# Mutations in a minibinder against the YcgL domain protein OPDIPICF_02519

The binder covered a surface of the target made of exposed β-strands, their flanking loops and a neighboring helix, with nonpolar patches bordered by charged side chains. The target was the YcgL domain-containing protein OPDIPICF_02519 from a BD1-7 clade bacterium, and the binder was a helical protein of 82 residues. All structures and binding changes here came from computational modelling, and none was measured.

Target sequence: MKKDMNSKLLCSVYRSASREGMYLYVKTSDELSKVPDALISLLGQPELVMKFLVVPEKSVARVTGQAVMDAIEEKGFYLQMPLVEDDDMADIAQKNSKLNKLA

Starting binder sequence: SEEEELKSFKQNIESIGNNKNLSEKEKQYNYLVLFQAILDAPYEFKKEIIKQFKKYAPDFYKKLVKDFSGNEELRKIFEELQ

The predicted pose of the binder on its target:
Amino acid sequence: MKKDMNSKLLCSVYRSASREGMYLYVKTSDELSKVPDALISLLGQPELVMKFLVVPEKSVARVTGQAVMDAIEEKGFYLQMPLVEDDDMADIAQKNSKLNKLA
Amino acid sequence: SEEEELKSFKQNIESIGNNKNLSEKEKQYNYLVLFQAILDAPYEFKKEIIKQFKKYAPDFYKKLVKDFSGNEELRKIFEELQ
Repeated sequence: MKKDMNSKLLCSVYRSASREGMYLYVKTSDELSKVPDALISLLGQPELVMKFLVVPEKSVARVTGQAVMDAIEEKGFYLQMPLVEDDDMADIAQKNSKLNKLA
Repeated sequence: SEEEELKSFKQNIESIGNNKNLSEKEKQYNYLVLFQAILDAPYEFKKEIIKQFKKYAPDFYKKLVKDFSGNEELRKIFEELQ
């Protein structure tokens, strides 16, 4: 019976050995089983980095948790493309630092 | 299960820090993903997680202070943890 609190998905995050900065998000129970072999080959030997609960309304890097969950539902995975450098990380941080200032 | 969530975040922070295959940039990325997940959490939970970043990921904590002090709640937390 799998119904938890509705809008949460336990995800495993894999790093690419061949493409530094690319990450693959999958449903933890599926591991890599729904990821195309061609993508696995492109990423190298994906390495599990962490597991965490994705929630639709919270950001995952530059996208919403909903976008991650939708991709996993539709394709079996979400591929996070590399952030280009410290500027991307700072931009993400700045957007999140202003999240509830205008209330 | 707030206690279980706290334990899970601590385990993730420690696992990232202990992973010898991650570059510092990769650690920073993964820490940021975890931090984004708690931005709307209750104040005391958020403070406790940020304390874990300060203890186990001090370079990331410095980046949090640098980049997030525009958020008044977070700035207050950073000041309390000094």

At the start, the binder's second helix lay across target Y23, V49, M50 and F52, with target R15 near one end and K58 near the other. Its first helix reached target K51, and its fourth rested on the target helix running through M89 to N96. Each design was made from the best design so far and compared with it.

## Design 1: E26->A

E26->A was predicted to destabilize binding. In the binder's second helix, E26 had formed a salt bridge with target R15 while lying against the like-charged target E20. The alanine variant could not be placed reliably on the target, suggesting that the salt bridge was worth more than any repulsion cost.

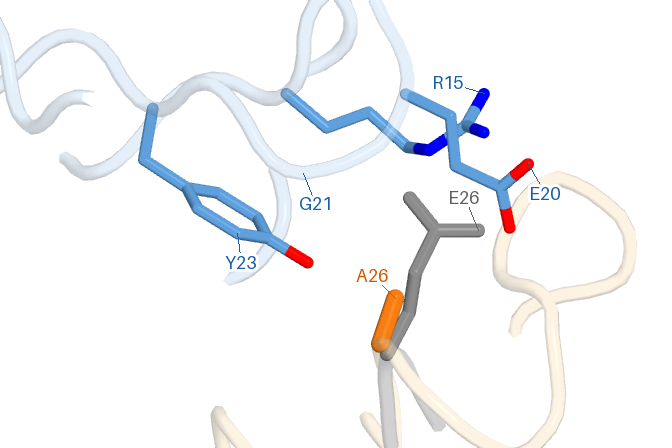
E26->A laid onto the earlier pose near target R15, E20 and Y23, with the old side chain gray, the new one orange and target residues blue. These views use one predicted model apiece and draw its polar contacts as dashes; a bond that most other predictions lack is treated as absent in the text.

## Design 2: A37->Q

The A37->Q variant was predicted to be a far better binder, and the mutation was carried forward. At the end of the second helix, alanine had offered only a backbone hydrogen bond to target K58. Glutamine kept that bond, lay against target F52 and hydrogen-bonded to the backbone of target S59. Its long stem and amide tip apparently suited a spot where an aromatic ring adjoined exposed backbone.

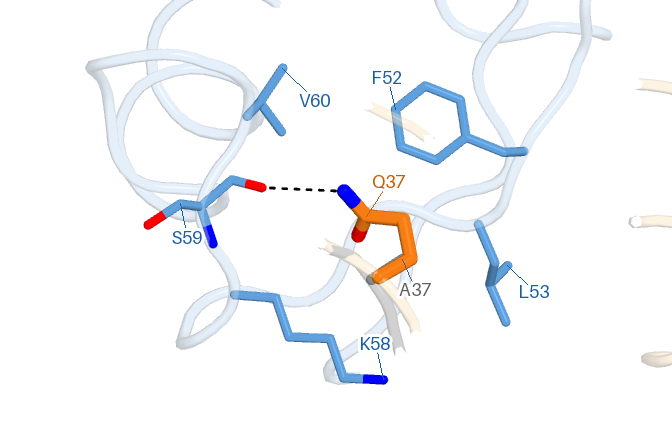
A37->Q beside target F52, K58 and S59.

## Design 3: N12->W

With N12->W, the binder was expected to hold the target far less avidly. From the first helix, N12 had touched target M50 and hydrogen-bonded to the backbone of target K51. Tryptophan left the binding pose uncertain, perhaps because its bulky ring could not reproduce that close approach to the strand.

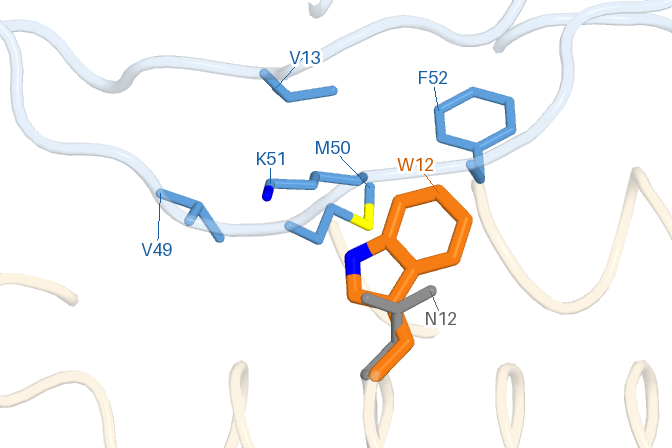
N12->W laid onto the earlier pose near target M50, K51 and F52.

## Design 4: E26->Y and Y29->Q

Together, E26->Y and Y29->Q greatly diminished predicted binding. Binder E26 had paired with target R15 and hydrogen-bonded to target Y23. One turn along, binder Y29 had nestled against target Y23, A61 and L83 and hydrogen-bonded to target Y25. No dependable pose emerged without that charge and ring, and the loss could not be divided between the mutations.

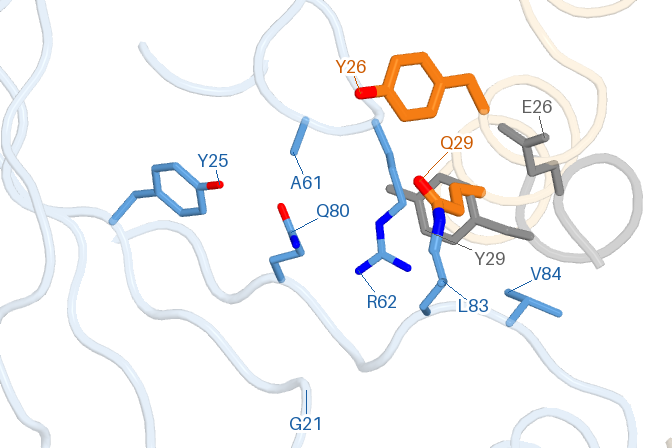
E26->Y with Y29->Q, in a view including target Y25, A61, Q80 and L83.

## Design 5: K25->E

Carrying K25->E, the modelled complex appeared far less stable. K25, in the binder's second helix, had only grazed target E85 and D86, yet reversing its charge left no convincing pose. Repulsion from those acids was a plausible cause, since charges act beyond direct contact.

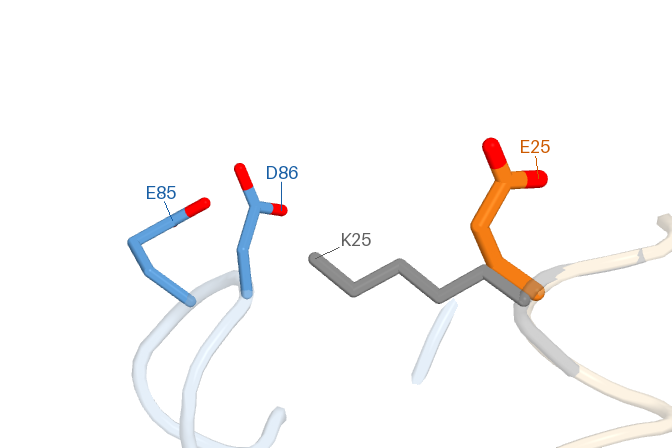
K25->E laid onto the earlier pose near target E85 and D86.

## Design 6: D67->Y

D67->Y was stabilizing for binding in the model and was carried forward. In the fourth helix, aspartate had touched target A90, whereas tyrosine covered both A90 and M89. An aromatic ring probably suited this nonpolar helix face better than a carboxylate did. The gain came even though binder E26 and N30 lost their hydrogen bonds to target Y23.

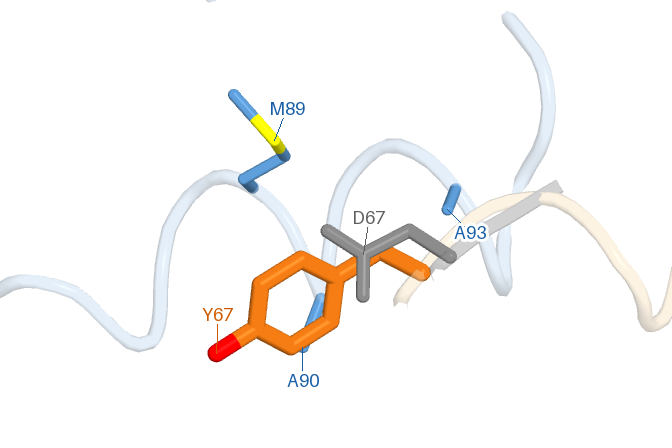
D67->Y beside target M89, A90 and A93.

## Design 7: N18->K

The N18->K variant was predicted to bind about as well as the best design so far. Neither residue made lasting contact with the target from this first-helix position, so the added charge had no evident partner. The mutation was not kept.

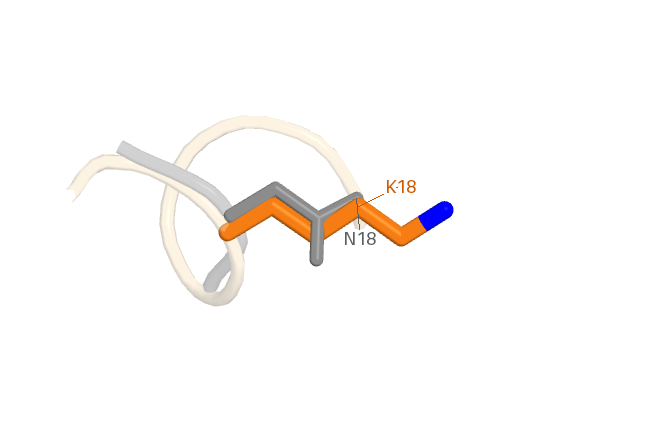
N18->K, with no target residue close enough to be drawn.

## Design 8: N21->K and N30->L

With N21->K and N30->L, the binder was expected to bind more avidly, and both were carried forward. In the loop before the second helix, N21 had hydrogen-bonded to target E47 and, through backbone, to target R15. Lysine replaced these with a salt bridge to E47, while binder N19 lost its own bond to that glutamate.

In the second helix, L30 lay on target V49 and M50 as asparagine had, but with a side chain matching their nonpolar character. Either mutation, or both, could have supplied the gain.

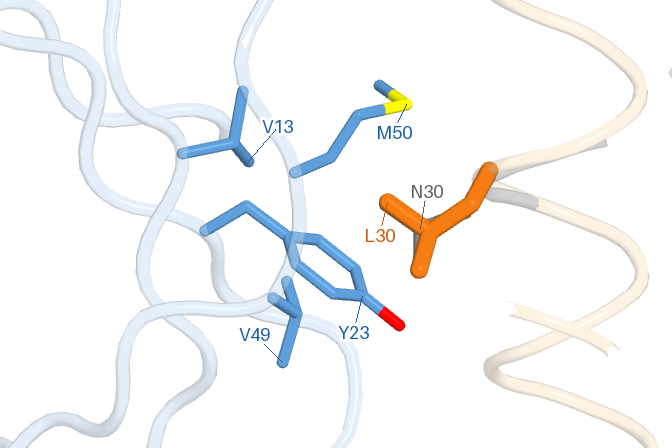
N30->L beside target V13, Y23, V49 and M50.

## Design 9: Y43->P

Y43->P conferred essentially no change in predicted binding and was not adopted. This third-helix position stayed clear of the target with either residue, which probably explained why so drastic a substitution mattered so little.

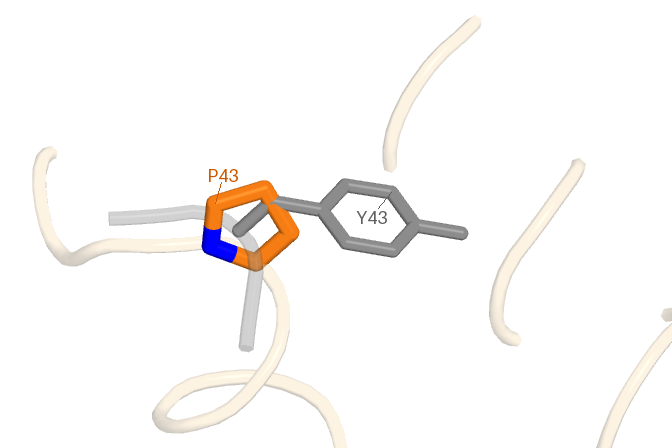
Y43->P, with no target residue within drawing range.

## Design 10: S69->G

Carrying S69->G, the modelled complex appeared about as stable as before. Although binder Y67 and F68 sat at the interface, neither serine nor glycine engaged the target from this next position in the fourth helix. Serine was retained.

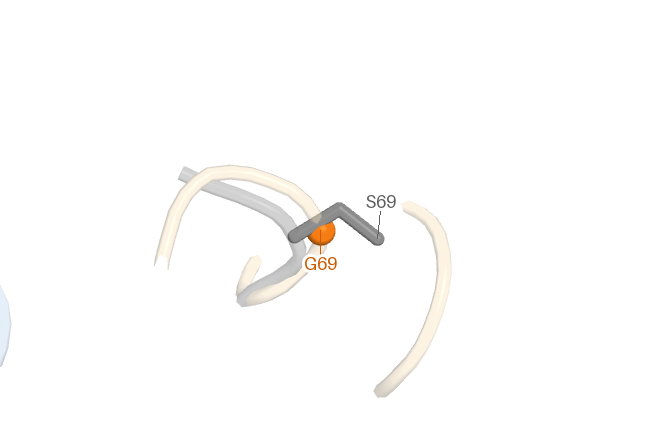
S69->G, with no target residue near enough to show.

## Design 11: A41->D

A41->D was computed to be neutral for binding and was not kept. In the loop after the second helix, alanine had made no steady contact, while aspartate formed a salt bridge with target K58. Binder Y67 also gained a hydrogen bond to target D86. The new bonds brought no clear benefit, possibly because exposed polar groups were already well served by water.

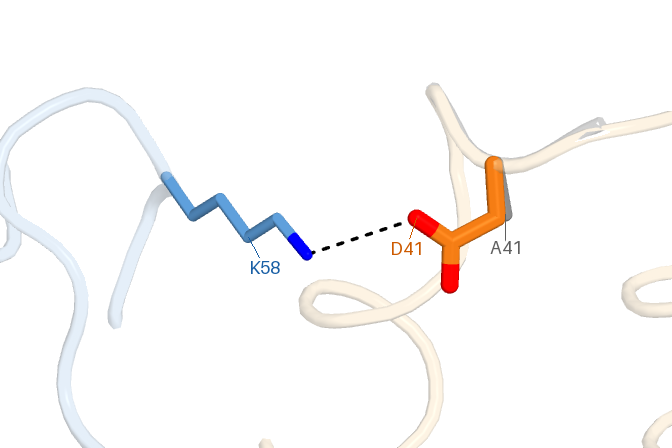
A41->D beside target K58.

## Design 12: N12->H

The N12->H variant was predicted to be a far worse binder. Asparagine had still been hydrogen-bonded to the backbone of target K51, and histidine, like tryptophan, gave no trustworthy pose. Since histidine can also form hydrogen bonds, the site seemed to need the size and geometry of the small amide.

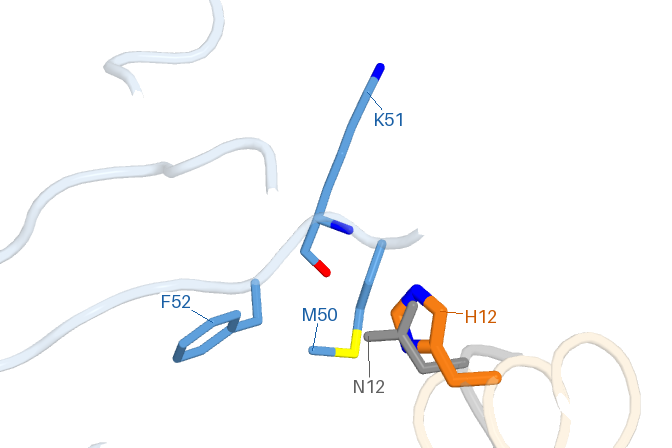
N12->H beside target M50, K51 and F52.

## Design 13: E5->N and F60->Q

With E5->N and F60->Q, the binder was expected to bind much as before, and neither was kept. E5 in the first helix had only brushed target K8, and F60 in the fourth had rested on target M89. Both replacements stood clear of the target.

Elsewhere, binder I16, E26 and Q28 gained contact with target M50, Y23 and M89, respectively, while binder Q36 lost its packing on A61 and binder F68 left M89. These shifts may have offset one another.

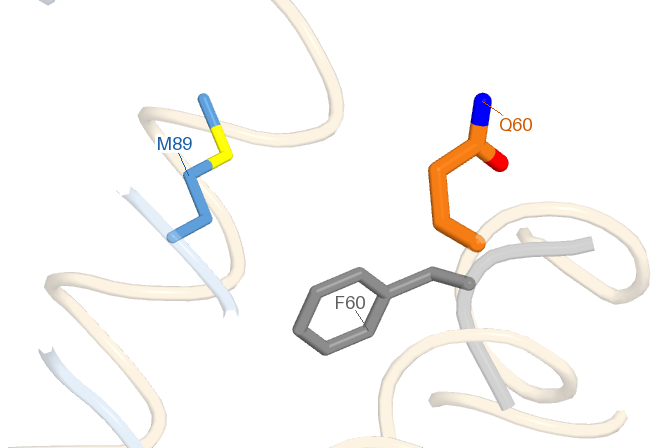
F60->Q beside target M89.

## Design 14: D40->E

D40->E left predicted binding about unchanged and was not adopted. The binder's loop aspartate had formed a salt bridge with target K58, which the longer glutamate did not maintain. Together with A41->D, this suggested that charge pairing with K58 contributed little.

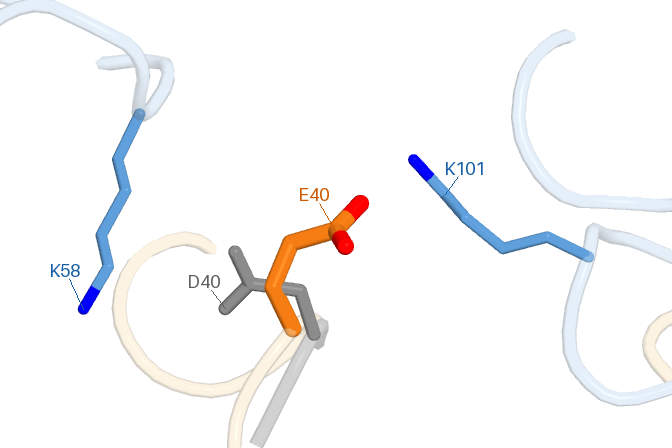
D40->E near target K58 and K101.

## Design 15: K25->I and V33->I

Carrying K25->I and V33->I, the modelled complex appeared far less stable. Binder K25 had by then formed a salt bridge with target D86, which isoleucine exchanged for packing on target L83 and E85. Mid-helix, I33 kept valine's contacts with target M50 and F52 and also reached V60 and A61.

Binder K21 and E26 gained contacts with target R15 and Y23, respectively, while binder F68 left target M89. The lost charge or crowding at position 33 could have outweighed the added contacts, but the pair did not separate these explanations.

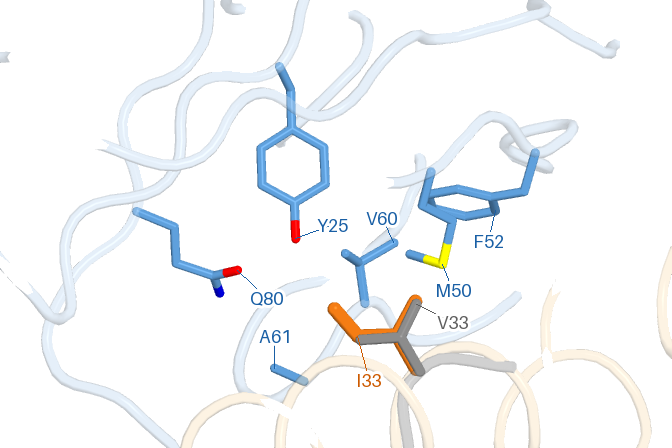
V33->I among target M50, F52, V60 and A61.

## Design 16: K25->S

K25->S was destabilizing for predicted binding. Short, uncharged serine lost the salt bridge to target D86 and found no other partner. Tested alone, it supported the idea that this acidic region favored a long, positive side chain.

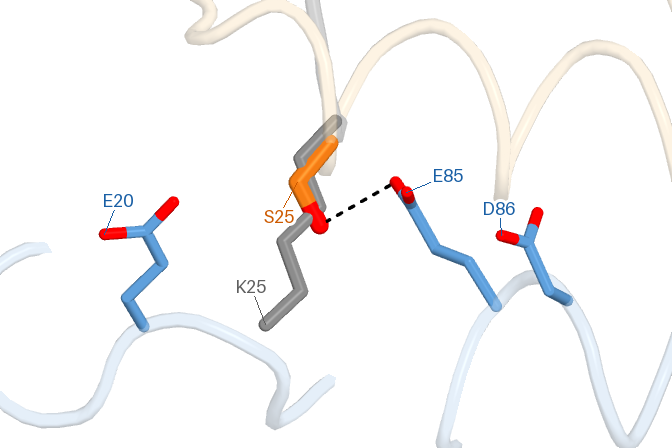
K25->S near target E20, E85 and D86.

## Design 17: Q36->F

The Q36->F variant was predicted to bind far worse. In the second helix, glutamine had fitted against target S59, A61 and I92 and hydrogen-bonded to the A61 backbone. Phenylalanine kept S59 and I92 and reached target N96, but lost A61.

Binder F68 also left target M89, while binder K21 gained a backbone bond to target R15, and binder E26 and L30 settled against target Y23. These gains apparently could not make up for replacing a backbone-bonding amide with a rigid ring.

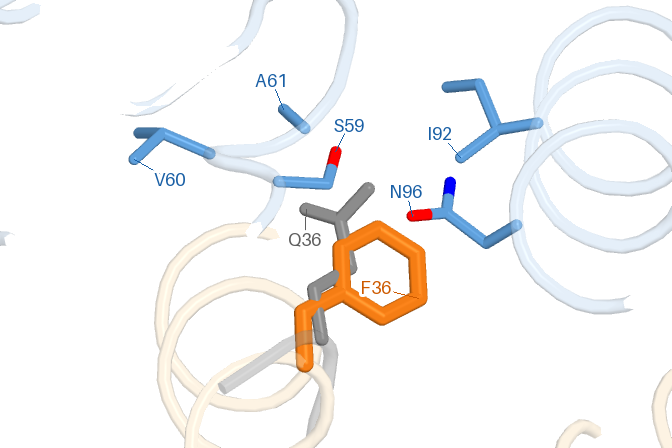
Q36->F beside target S59, A61, I92 and N96.

## Design 18: Q37->V

With Q37->V, the binder was expected to bind far less avidly. Glutamine had linked target F52, K58 and S59, and the valine variant had no well-defined pose. Valine lacks the reach and the amide, and its branching near the backbone may also have crowded the site or strained the helix.

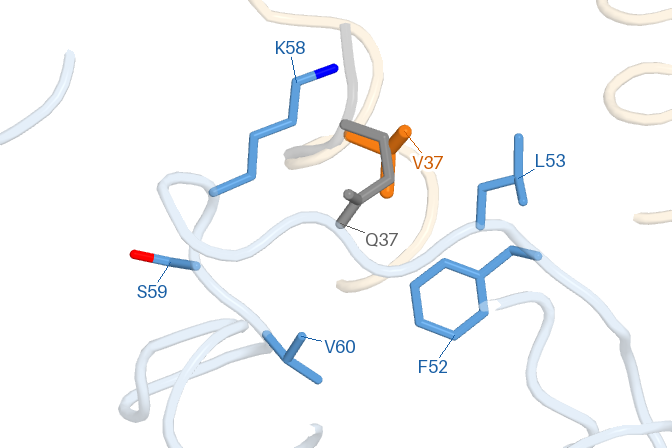
Q37->V near target F52, K58 and S59.

## Design 19: K25->R

K25->R conferred no appreciable change in predicted binding, and lysine was retained. Arginine traded the salt bridge with target D86 for a hydrogen bond to the backbone of target L83. Set beside the other substitutions here, this suggested that a long, positive side chain mattered more than one particular pairing.

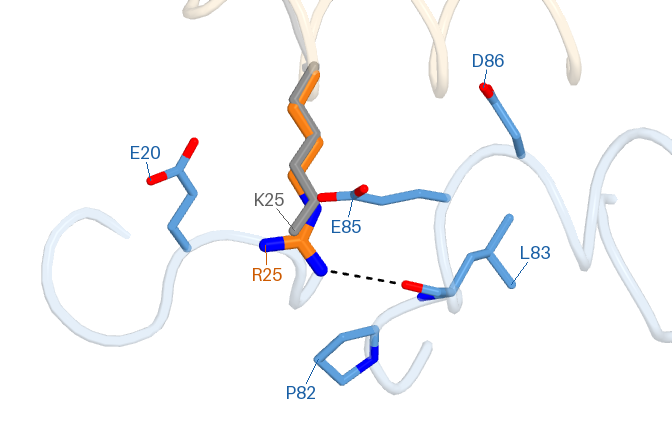
K25->R near target L83, E85 and D86.

## The best design overall

Design 8, carrying N21->K, N30->L, A37->Q and D67->Y, was the best overall. It was predicted to bind far better than the starting binder, with a confidently modelled interface.

Final binder sequence: SEEEELKSFKQNIESIGNNKKLSEKEKQYLYLVLFQQILDAPYEFKKEIIKQFKKYAPDFYKKLVKYFSGNEELRKIFEELQ

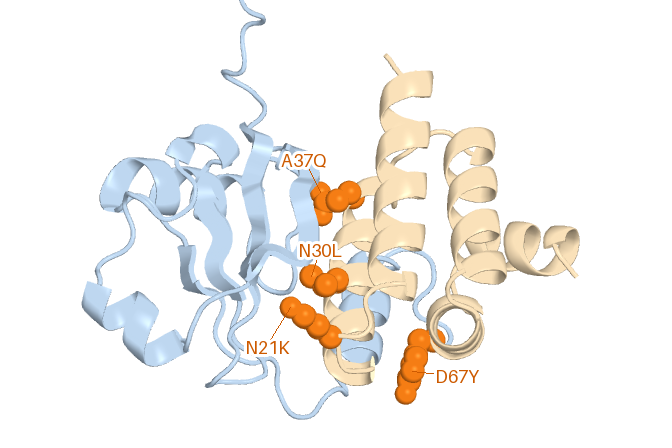
The whole final complex, with the target pale blue, the binder pale orange and the side chains that differ from the start as orange spheres.

## What the predictions favored on this target

The predictions favored amides wherever the binder met exposed target backbone: N12 at target K51, Q36 at target A61, and Q37 at target S59, beside F52. Rings at binder positions 12 and 36 and valine at 37 carried large predicted penalties.

Between these anchors, binder L22, L30, V33 and L34 covered the nonpolar patch of target V49, M50 and F52, while binder Y29 met target Y23, Y25, Q80 and L83. None of these positions was tested alone. On the target helix, tyrosine at binder position 67 was favored over aspartate against M89 and A90, with binder F68 packing alongside.

At the edges, the predictions favored lysine or arginine at binder position 25, near target E85 and D86, and glutamate at position 26, facing target R15. Removing either charge, or reversing the one at 25, was unfavorable. Binder K21 complemented target E47, although its benefit was seen only together with L30. Adding or removing a salt bridge to target K58 made little predicted difference, as did the mutations away from the interface, so the side chains most worth preserving were the backbone-bonding amides and the charges at 25 and 26.